Client: The target is an iron-sulfur cluster biosynthesis family protein from Companilactobacillus: MKLNIKPQAKEYLANKIPTKSNLLLTTTDGANNYANNSATCALVYSFQLIIINKPDSKFSIAVDNNAGYQIWMNPAEEYLFNDGLNLDFSHGSLVLSDNGGVMDSAVPVIDWRNLVK

My starting binder is a nanobody: QVQLVESGGGSVQAGGSLRLSCAASGVISGNYAMGWFRQAPGKQREFVAAIKWFLGSTYYADSVKGRFTITRDNAKNTMYLQMDSLKPEDTAVYYCNAVLVTGVDGMEDYWGQGTQVTVSS

The predicted pose of the binder on its target:
């Protein structure tokens, strides 16, 4: 799996996190996925980039990228992604897209290095 | 709005087979994927299998590879899960899921209400 990080997104990330940081690319559900979504309602997926200190064995798929980050994803979420994965920055937010279109137009960067025990 | 209706659940002895169906109705446009998740009492919901609708690519949890087969019927807008060599640990409520990417608006997901599968030893 490869993520193409566009120039504006590279600049945005460089101002927020060190190069070589460990990142998770996951949904809000996938980051802590139990007992959610028992409802039949339609939900918009919310993706996030999570900064972590150490690799997490649940996130075993490496995401190659052109910005020098160590990015990982959960095998159980692989089906959510198509080929041609891009991370861009537009209108003040990170935008995640693939060959199917925009997946999330406002992807937060969340620092779990200080919150996760 | 998409509605998902599961069917085909029931009780079976270990080593048996069941076939689950998930019929999708409503307006379905754009690129999408459908999948199966399951949840046993007192456990977290877990991924079982998924299929990219138009590409036909399939994904399986390690625990079901070689035993379960996901397929689709485009004409009926229906996804199937053939479950062979069933084990007691496959006992769970099975949920149908659809994930739609609608171009510029992001991803939407939809869930069915679930169907019970019980595998007795």
């Amino acid at each position: 799996m490869k993520l193409n990080i566009k120039p504006q997104a590279k600049e945005y990330l460089a101002n927020k996190i060190p190069t070589k940081s460990n990142l998770l690319l996951t949904t809000t559900d996938g980051a802590n996925n139990y007992a959610n979504n028992s409802a039949t309602c339609a939900l918009v997926y919310s993706f996030q980039l999570i900064i972590i200190n150490k690799p997490d064995s649940k996130f075993s798929i490496a995401v190659d990228n052109n910005a020098g980050y160590q990015i990982w994803m959960n095998p159980a979420e692989e089906y959510l992604f198509n080929d041609g994965l891009n991370l861009d920055f537009s209108h003040g937010s990170l935008v995640l897209s693939d060959n199917g279109g925009v997946m999330d137009s406002a992807v937060p960067v969340i620092d779990w290095r200080n919150l996760v025990k | 709005q998409v509605q998902l209706v599961e069917s085909g659940g029931g009780s079976v002895q270990a080593g048996g087979s069941l076939r689950l169906s998930c019929a999708a109705s409503g307006v379905i446009s754009g690129n999408y994927a459908m999948g199966w998740f399951r949840q046993a009492p007192g456990k977290q919901r877990e991924f079982v299998a998924a299929i990219k609708w138009f590409l036909g690519s399939t994904y399986y949890a390690d625990s079901v590879k070689g035993r379960f087969t996901i397929t689709r019927d485009n004409a009926k807008n229906t996804m199937y899960l053939q479950m062979d060599s069933l084990k007691p640990e496959d006992t769970a409520v099975y949920y149908c899921n659809a994930v739609l990417v609608t171009g510029v608006d992001g991803m939407e997901d939809y869930w069915g209400q679930g169907t019970q599968v019980t595998v007795s030893s």

Where does it sit?

Consultant: Its framework and CDR2 meet the target's helical stretch around Y79, while CDR3 lies along target A42, L43 and Y45 and reaches G100, G101 and M103. Numbering is sequential along each chain, with no antibody scheme. Every structure and binding verdict here is computed, and none has been checked by experiment. Each step is compared with the working design, the best so far.

Client: Every swap I name is in the binder. N31 in CDR1 grazes target N82 and G100. In CDR3, G106 grazes target V102, M103 and D104, and Y110 rests on target A42. N31G+G106K+Y110G: keep or toss, binding-wise?

Consultant: Toss; predicted binding worsens. The variant has no reliable placement on the target. Losing a ring and adding a long, charged side chain could each hurt, but their effects can't be separated.

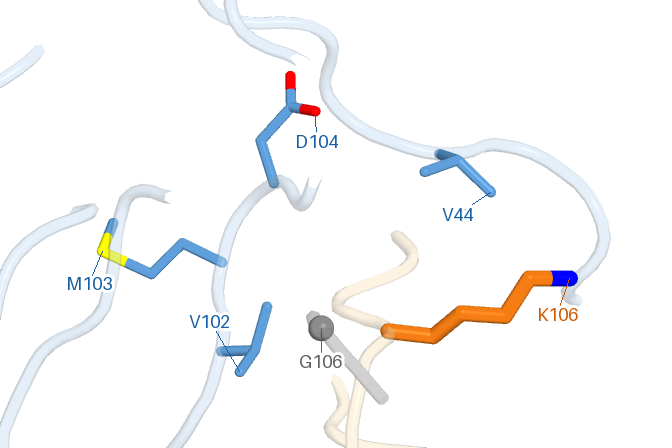
G106K near target V102, M103 and D104, with the old side chain gray, the new one orange and target residues blue. In every panel, a dashed line is a polar contact in that particular model; the description keeps to bonds found in a majority of the models.

Client: Y59 in CDR2 lies against target E78 and Y79. Does Y59R make this a weaker binder?

Consultant: Yes, weaker in the prediction, with no dependable pose. Arginine might seem a natural partner for a glutamate, but the tyrosine's broad ring probably suits this patch better.

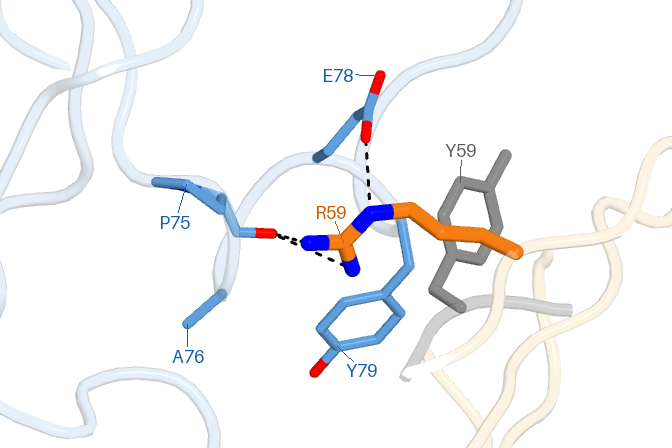
Y59R beside target E78 and Y79.

Client: Give me a call on Y110P, at the tyrosine touching target A42: keep, cut, or indifferent?

Consultant: Cut; modelled binding worsens, and the docking is uncertain. Proline removes the aromatic ring and a backbone NH and restricts the chain, any of which might unsettle this end of CDR3.

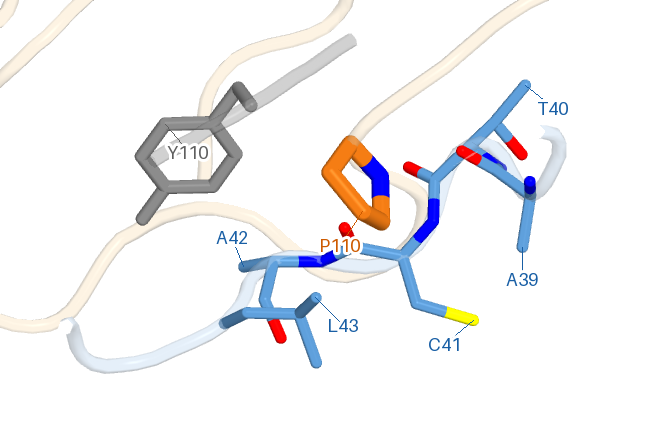
Y110P laid onto the earlier design's pose, near target A42 and L43.

Client: A50 in CDR2 touches target Y79, G103 in CDR3 skims target V102, and Y110 still meets target A42. What happens to affinity with A50L+G103K+Y110F?

Consultant: Predicted affinity falls, and no convincing pose emerges. Two small residues grow at once, so crowding is plausible. The mild change from tyrosine to phenylalanine can't be judged separately.

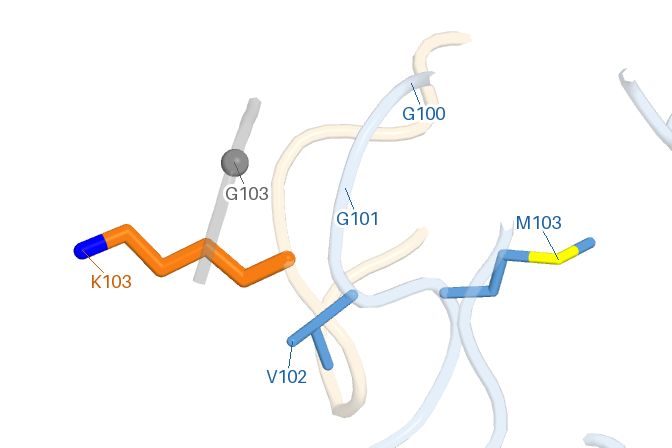
G103K laid onto the earlier design's pose, near target G101 and V102.

Client: Back to N31 and G106, with their glancing contacts, and Y110 on target A42. Does N31T+G106S+Y110I improve recognition of the target?

Consultant: No, predicted recognition worsens. These are different replacements at the opening step's positions, and again the placement is too uncertain to show which swap matters.

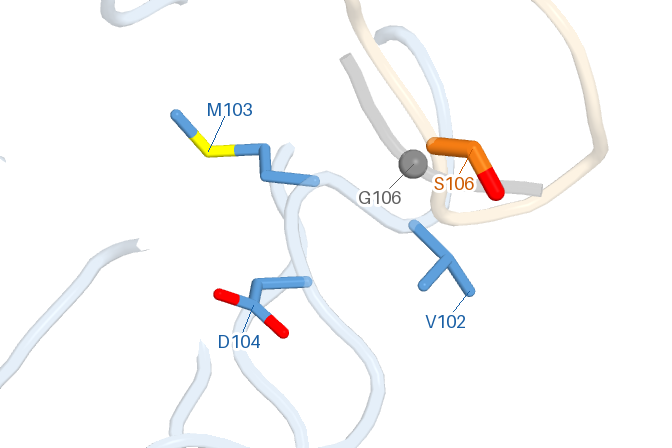
G106S laid onto the earlier design's pose, near target V102, M103 and D104.

Client: A33 in CDR1 only just reaches target Y79. Does A33F reduce affinity?

Consultant: Yes, computed affinity seems to decrease, with no trustworthy pose. Several binder residues already surround target Y79, so there may be no room for another ring.

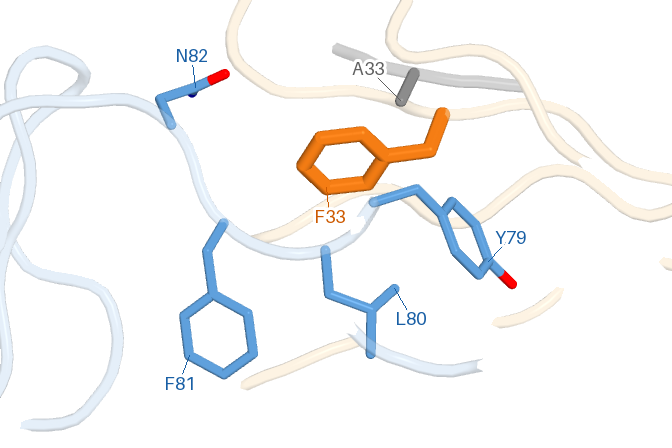
A33F near target Y79 and L80.

Client: Take G103 alone, with its light touch on target V102. G103T: keep or toss?

Consultant: Toss; expected binding worsens, and the binder's position is unresolved. Glycine allows backbone turns that other residues resist, and CDR3 may need one here.

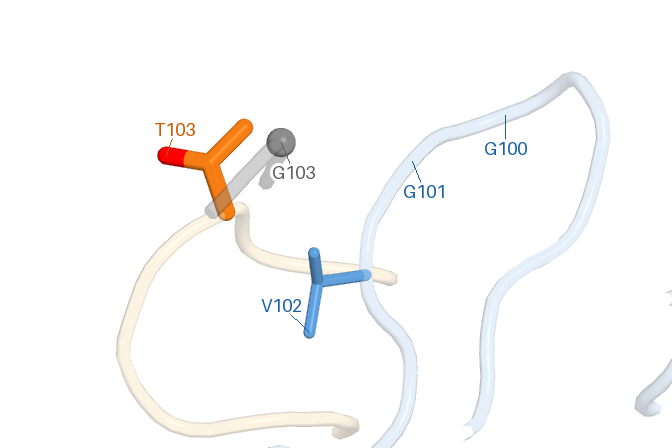
G103T near target G100, G101 and V102.

Client: Y59 covers target E78 and Y79, and G103 skims target V102. M107 in CDR3 nestles among target Y45, F47, L80 and M103, with backbone hydrogen bonds to that Y45 and M103. Does Y59L+G103R+M107Q make a weaker binder?

Consultant: Yes, it is predicted to be weaker, and no pose is credible. A polar glutamine looks ill suited to that greasy pocket, though either companion swap could also be responsible. The working design is still the starting sequence.

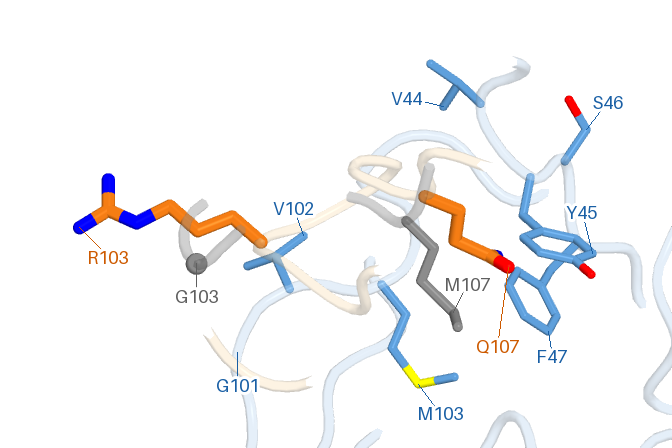
M107Q and G103R laid onto the earlier design's pose, near target Y45, F47, V102 and M103.

Client: V101 in CDR3 sits against target G100 and G101. Your call on V101H: keep, cut, or indifferent?

Consultant: Keep; predicted binding improves. Histidine still covers both glycines and adds a hydrogen bond to target D98, which valine's side chain cannot make. That likely outweighs the loss of binder M107's backbone bond to target M103. V101H joins the working design.

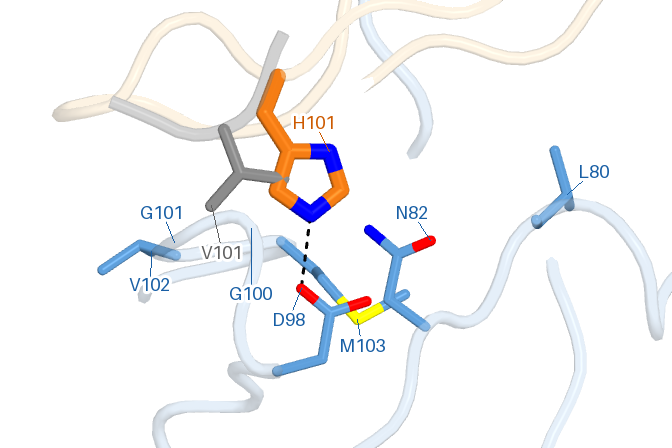
V101H beside target D98, G100 and G101.

Client: M107 still fills the pocket of target Y45, F47, L80 and M103, and bonds to that Y45's backbone. What happens to affinity with M107F?

Consultant: Predicted affinity falls sharply. Phenylalanine touches the same residues, but the backbone bond is gone. Its rigid ring probably pushes the loop out of register, so being hydrophobic isn't enough here.

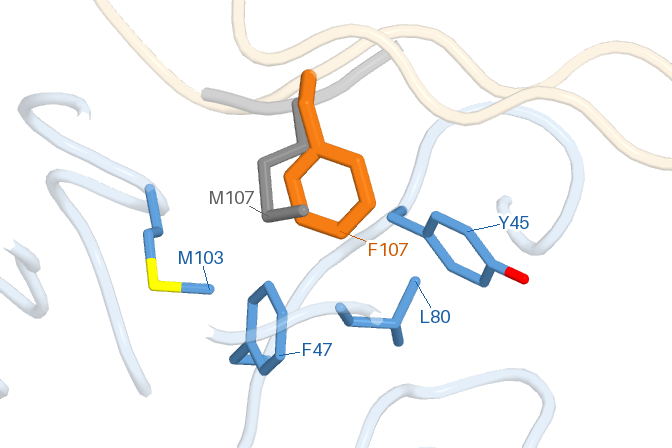
M107F among target Y45, F47, L80 and M103.

Client: K52 in CDR2 leans on target Y79 and hydrogen-bonds to target N82 and the backbone of target Y79 and F81. Does K52T improve recognition?

Consultant: No, modelled recognition is far worse. Threonine hardly reaches target Y79 and makes none of those bonds. Binder A33 gains contact with target Y79, and binder H101 with target V102 and M103, without compensating. Lysine's length and terminal amine appear to anchor this side.

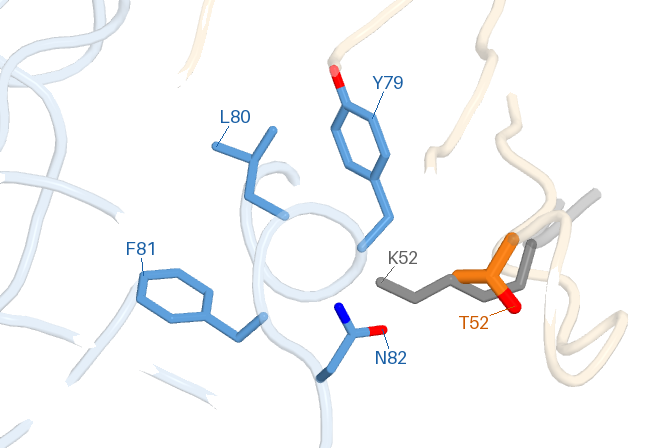
K52T near target Y79, F81 and N82.

Client: Now Y59L by itself, replacing the ring against target E78 and Y79. Does it reduce affinity?

Consultant: Yes, predicted affinity seems to decrease. Leucine touches both residues too, so the contacts alone don't explain it. Since arginine also lost ground, I infer a preference for tyrosine's flat aromatic surface.

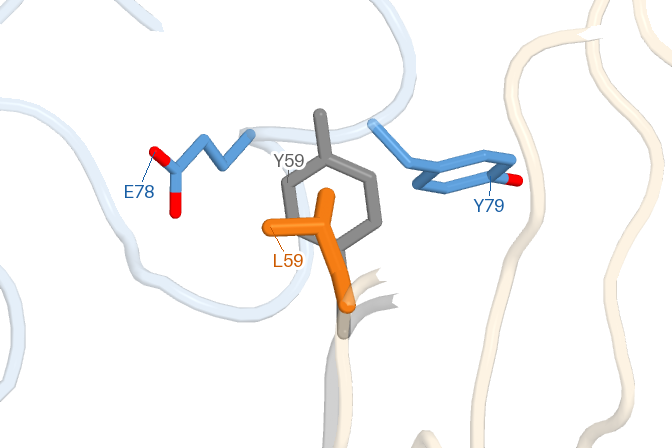
Y59L against target E78 and Y79.

Client: In CDR3, V99 contacts target Y45, Y79 and L80, and G106 brushes target V102 and M103. D109 rests on target Y45 and bonds to target L43's backbone through both its own backbone and its side chain. V99L+G106A+D109E: keep or toss?

Consultant: Toss; predicted binding is much worse, with no reliable docking. Each swap adds just one carbon, but together they may overfill a close fit. None can be blamed individually.

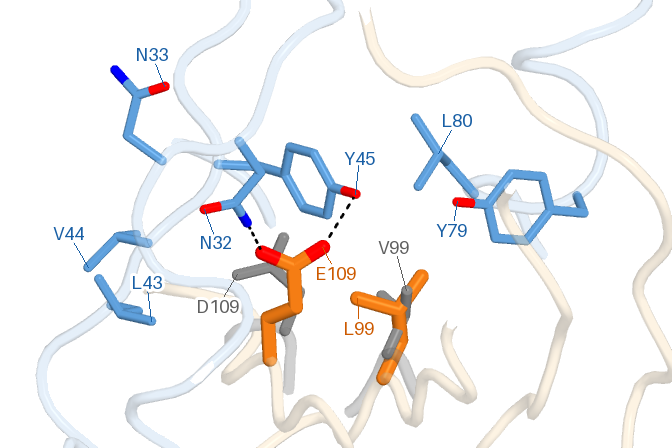
D109E and V99L near target L43, Y45, Y79 and L80.

Client: N31 now makes only faint contact with target N82. Does N31Q make a weaker binder?

Consultant: No, predicted binding is about unchanged. The longer amide hydrogen-bonds to target N82, but a bond at the rim may gain little over bonding to water. The working design keeps N31.

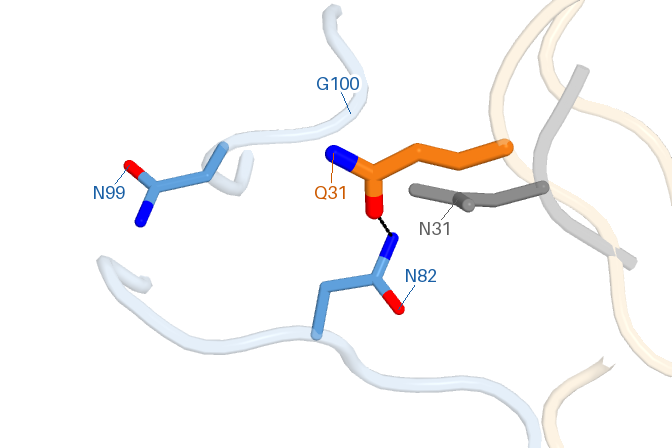
N31Q near target N82, N99 and G100.

Client: Y59 lies on target E78 and Y79, H101 bonds to target D98 over the two glycines, and G106 brushes target V102 and M103. Your call on Y59K+H101D+G106D: keep, cut, or indifferent?

Consultant: Cut; computed binding worsens greatly, and no pose is dependable. Aspartate at binder position 101 could repel target D98, but the ring at 59 and the glycine at 106 disappear too, so the cause stays open.

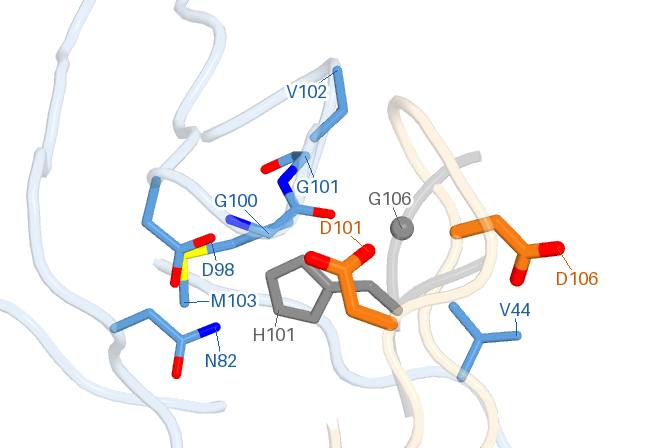
H101D and G106D laid onto the earlier design's pose, near target D98, V102 and M103.

Client: V99 sits among target Y45, Y79 and L80. What happens to affinity with V99T?

Consultant: Predicted affinity falls. Threonine keeps target Y45 and L80 but loses target Y79, and binder N97 loses its hydrogen bond to that tyrosine. Binder M107 regains its backbone bond to target M103, which isn't enough. The shapes are similar, so the hydroxyl is probably unwelcome in this nonpolar spot.

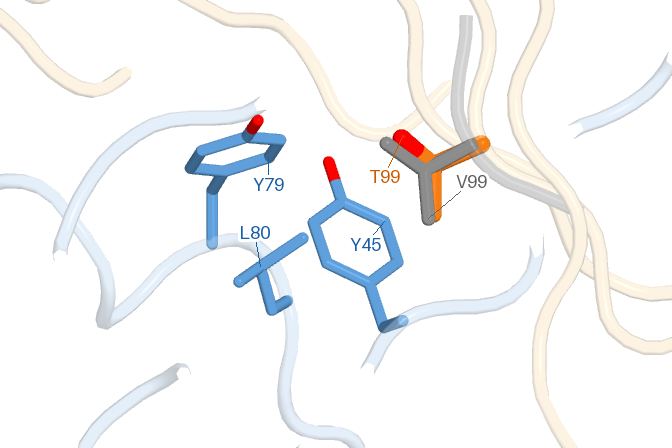
V99T among target Y45, Y79 and L80.

Client: K52 bonds to target Y79, F81 and N82, H101 bonds to target D98, and G106 skims target V102 and M103. Does K52L+H101V+G106E improve recognition?

Consultant: No, predicted recognition worsens greatly, and the binder adopts a different pose. Binder L52 meets target W112, binder V101 meets target I110 and W112, and binder E106 has no lasting contact. Removing two sets of hydrogen bonds may release the original site, though no swap is isolated.

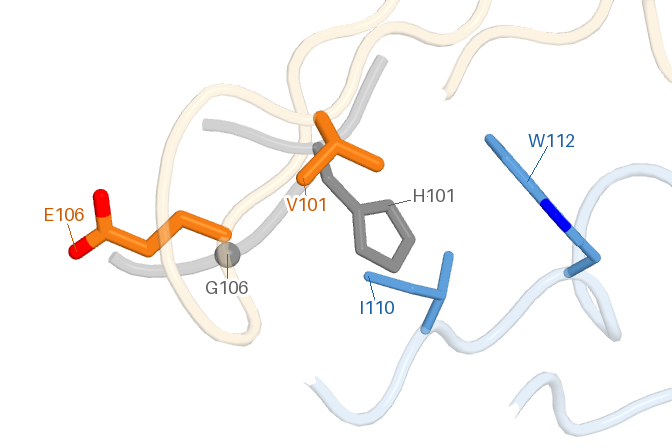
H101V and G106E, with the old binder laid onto the new pose, near target I110 and W112.

Client: N31 grazes target N82, and L55 in CDR2 has no persistent contact. M107 occupies the pocket of target Y45, F47, L80 and M103, bonded to that Y45's backbone. Does N31Q+L55I+M107L reduce affinity?

Consultant: No, predicted affinity seems to increase, and all three enter the working design. Binder Q31 rests on target N82, while binder I55 stays out of contact. Binder L107 keeps the backbone bond and the pocket contacts except target L80. Binder D105 now touches target V102, and binder D109 hydrogen-bonds to target Y45. Leucine may fit where phenylalanine was too bulky, but although N31Q alone was neutral, the credit can't be assigned to one swap.

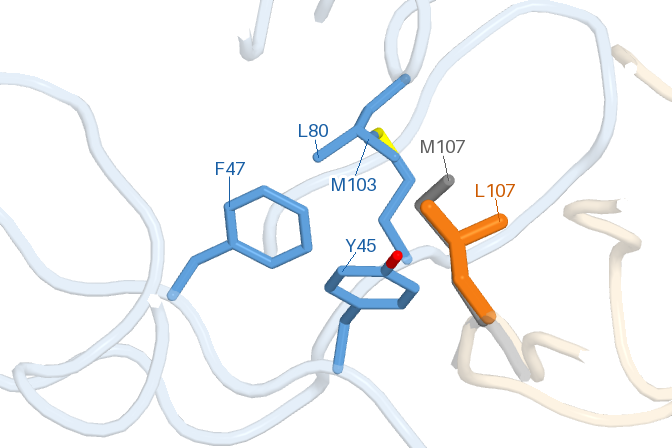
M107L among target Y45, F47, L80 and M103.

Client: D109 now touches target L43 and Y45. Its backbone bonds to that L43's backbone, and it makes further hydrogen bonds to both residues. D109S: keep or toss?

Consultant: Keep; predicted binding improves, so it is carried forward. Serine retains the backbone bond to target L43 and the contact with target Y45, and gives up the rest. Lost contacts don't explain a gain, but a small neutral residue may be easier to bury than a carboxylate.

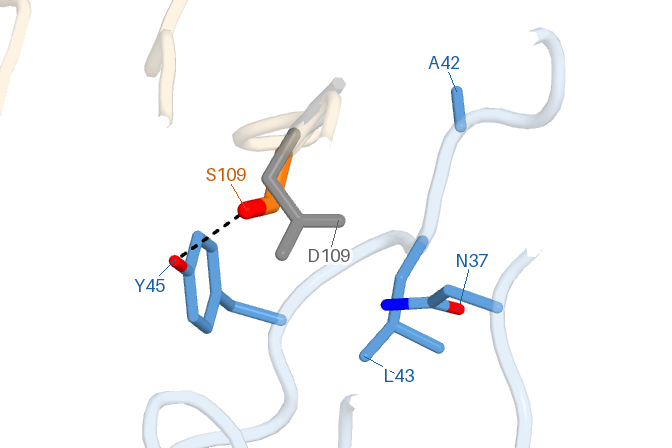
D109S near target A42, L43 and Y45.

Client: Which design comes out best overall?

Consultant: The one carrying N31Q+L55I+V101H+M107L+D109S: QVQLVESGGGSVQAGGSLRLSCAASGVISGQYAMGWFRQAPGKQREFVAAIKWFIGSTYYADSVKGRFTITRDNAKNTMYLQMDSLKPEDTAVYYCNAVLHTGVDGLESYWGQGTQVTVSS

It is predicted to bind far better than the start, with moderate confidence in the interface. In this model, binder L107 also reaches target L80, binder G106 makes a backbone bond with target V102, and binder E108 touches target A42.

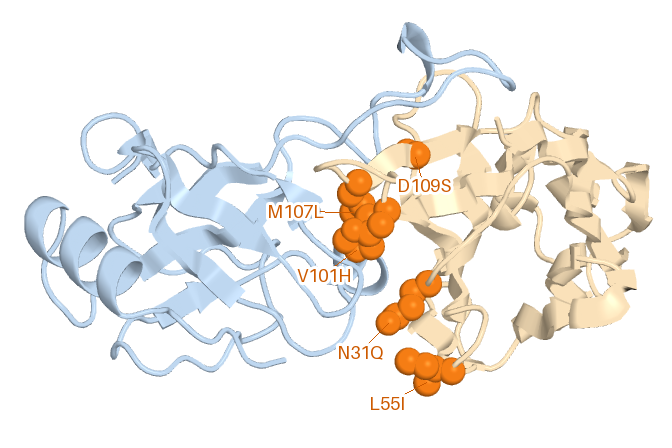
The whole final complex, target pale blue and binder pale orange, with side chains that differ from the start as orange spheres.

Client: So what does this target want from a binder?

Consultant: The predictions favor enclosing target Y79 with binder F37, F47, A50, Y59 and V99, with a hydrogen bond from binder N97. On the binder, they favor tyrosine at 59, nonpolar valine at 99, and lysine at 52 to reach target N82 and the nearby backbone.

Along CDR3, they favor histidine at 101 facing target D98, leucine or methionine at 107 in the hydrophobic pocket, and a small, neutral serine at 109. The backbones at 107 and 109 should stay paired with target Y45 and L43.

They disfavor a phenylalanine at binder position 33 or 107, threonine at 52, 99 or 103, arginine or leucine at 59, and proline at 110. Binder G106 and Y110 are best retained, though most evidence there comes from combined swaps. Extra contacts alone are a poor guide; the predictions favor side chains that fit while preserving the lysine's bonds and the backbone pairing.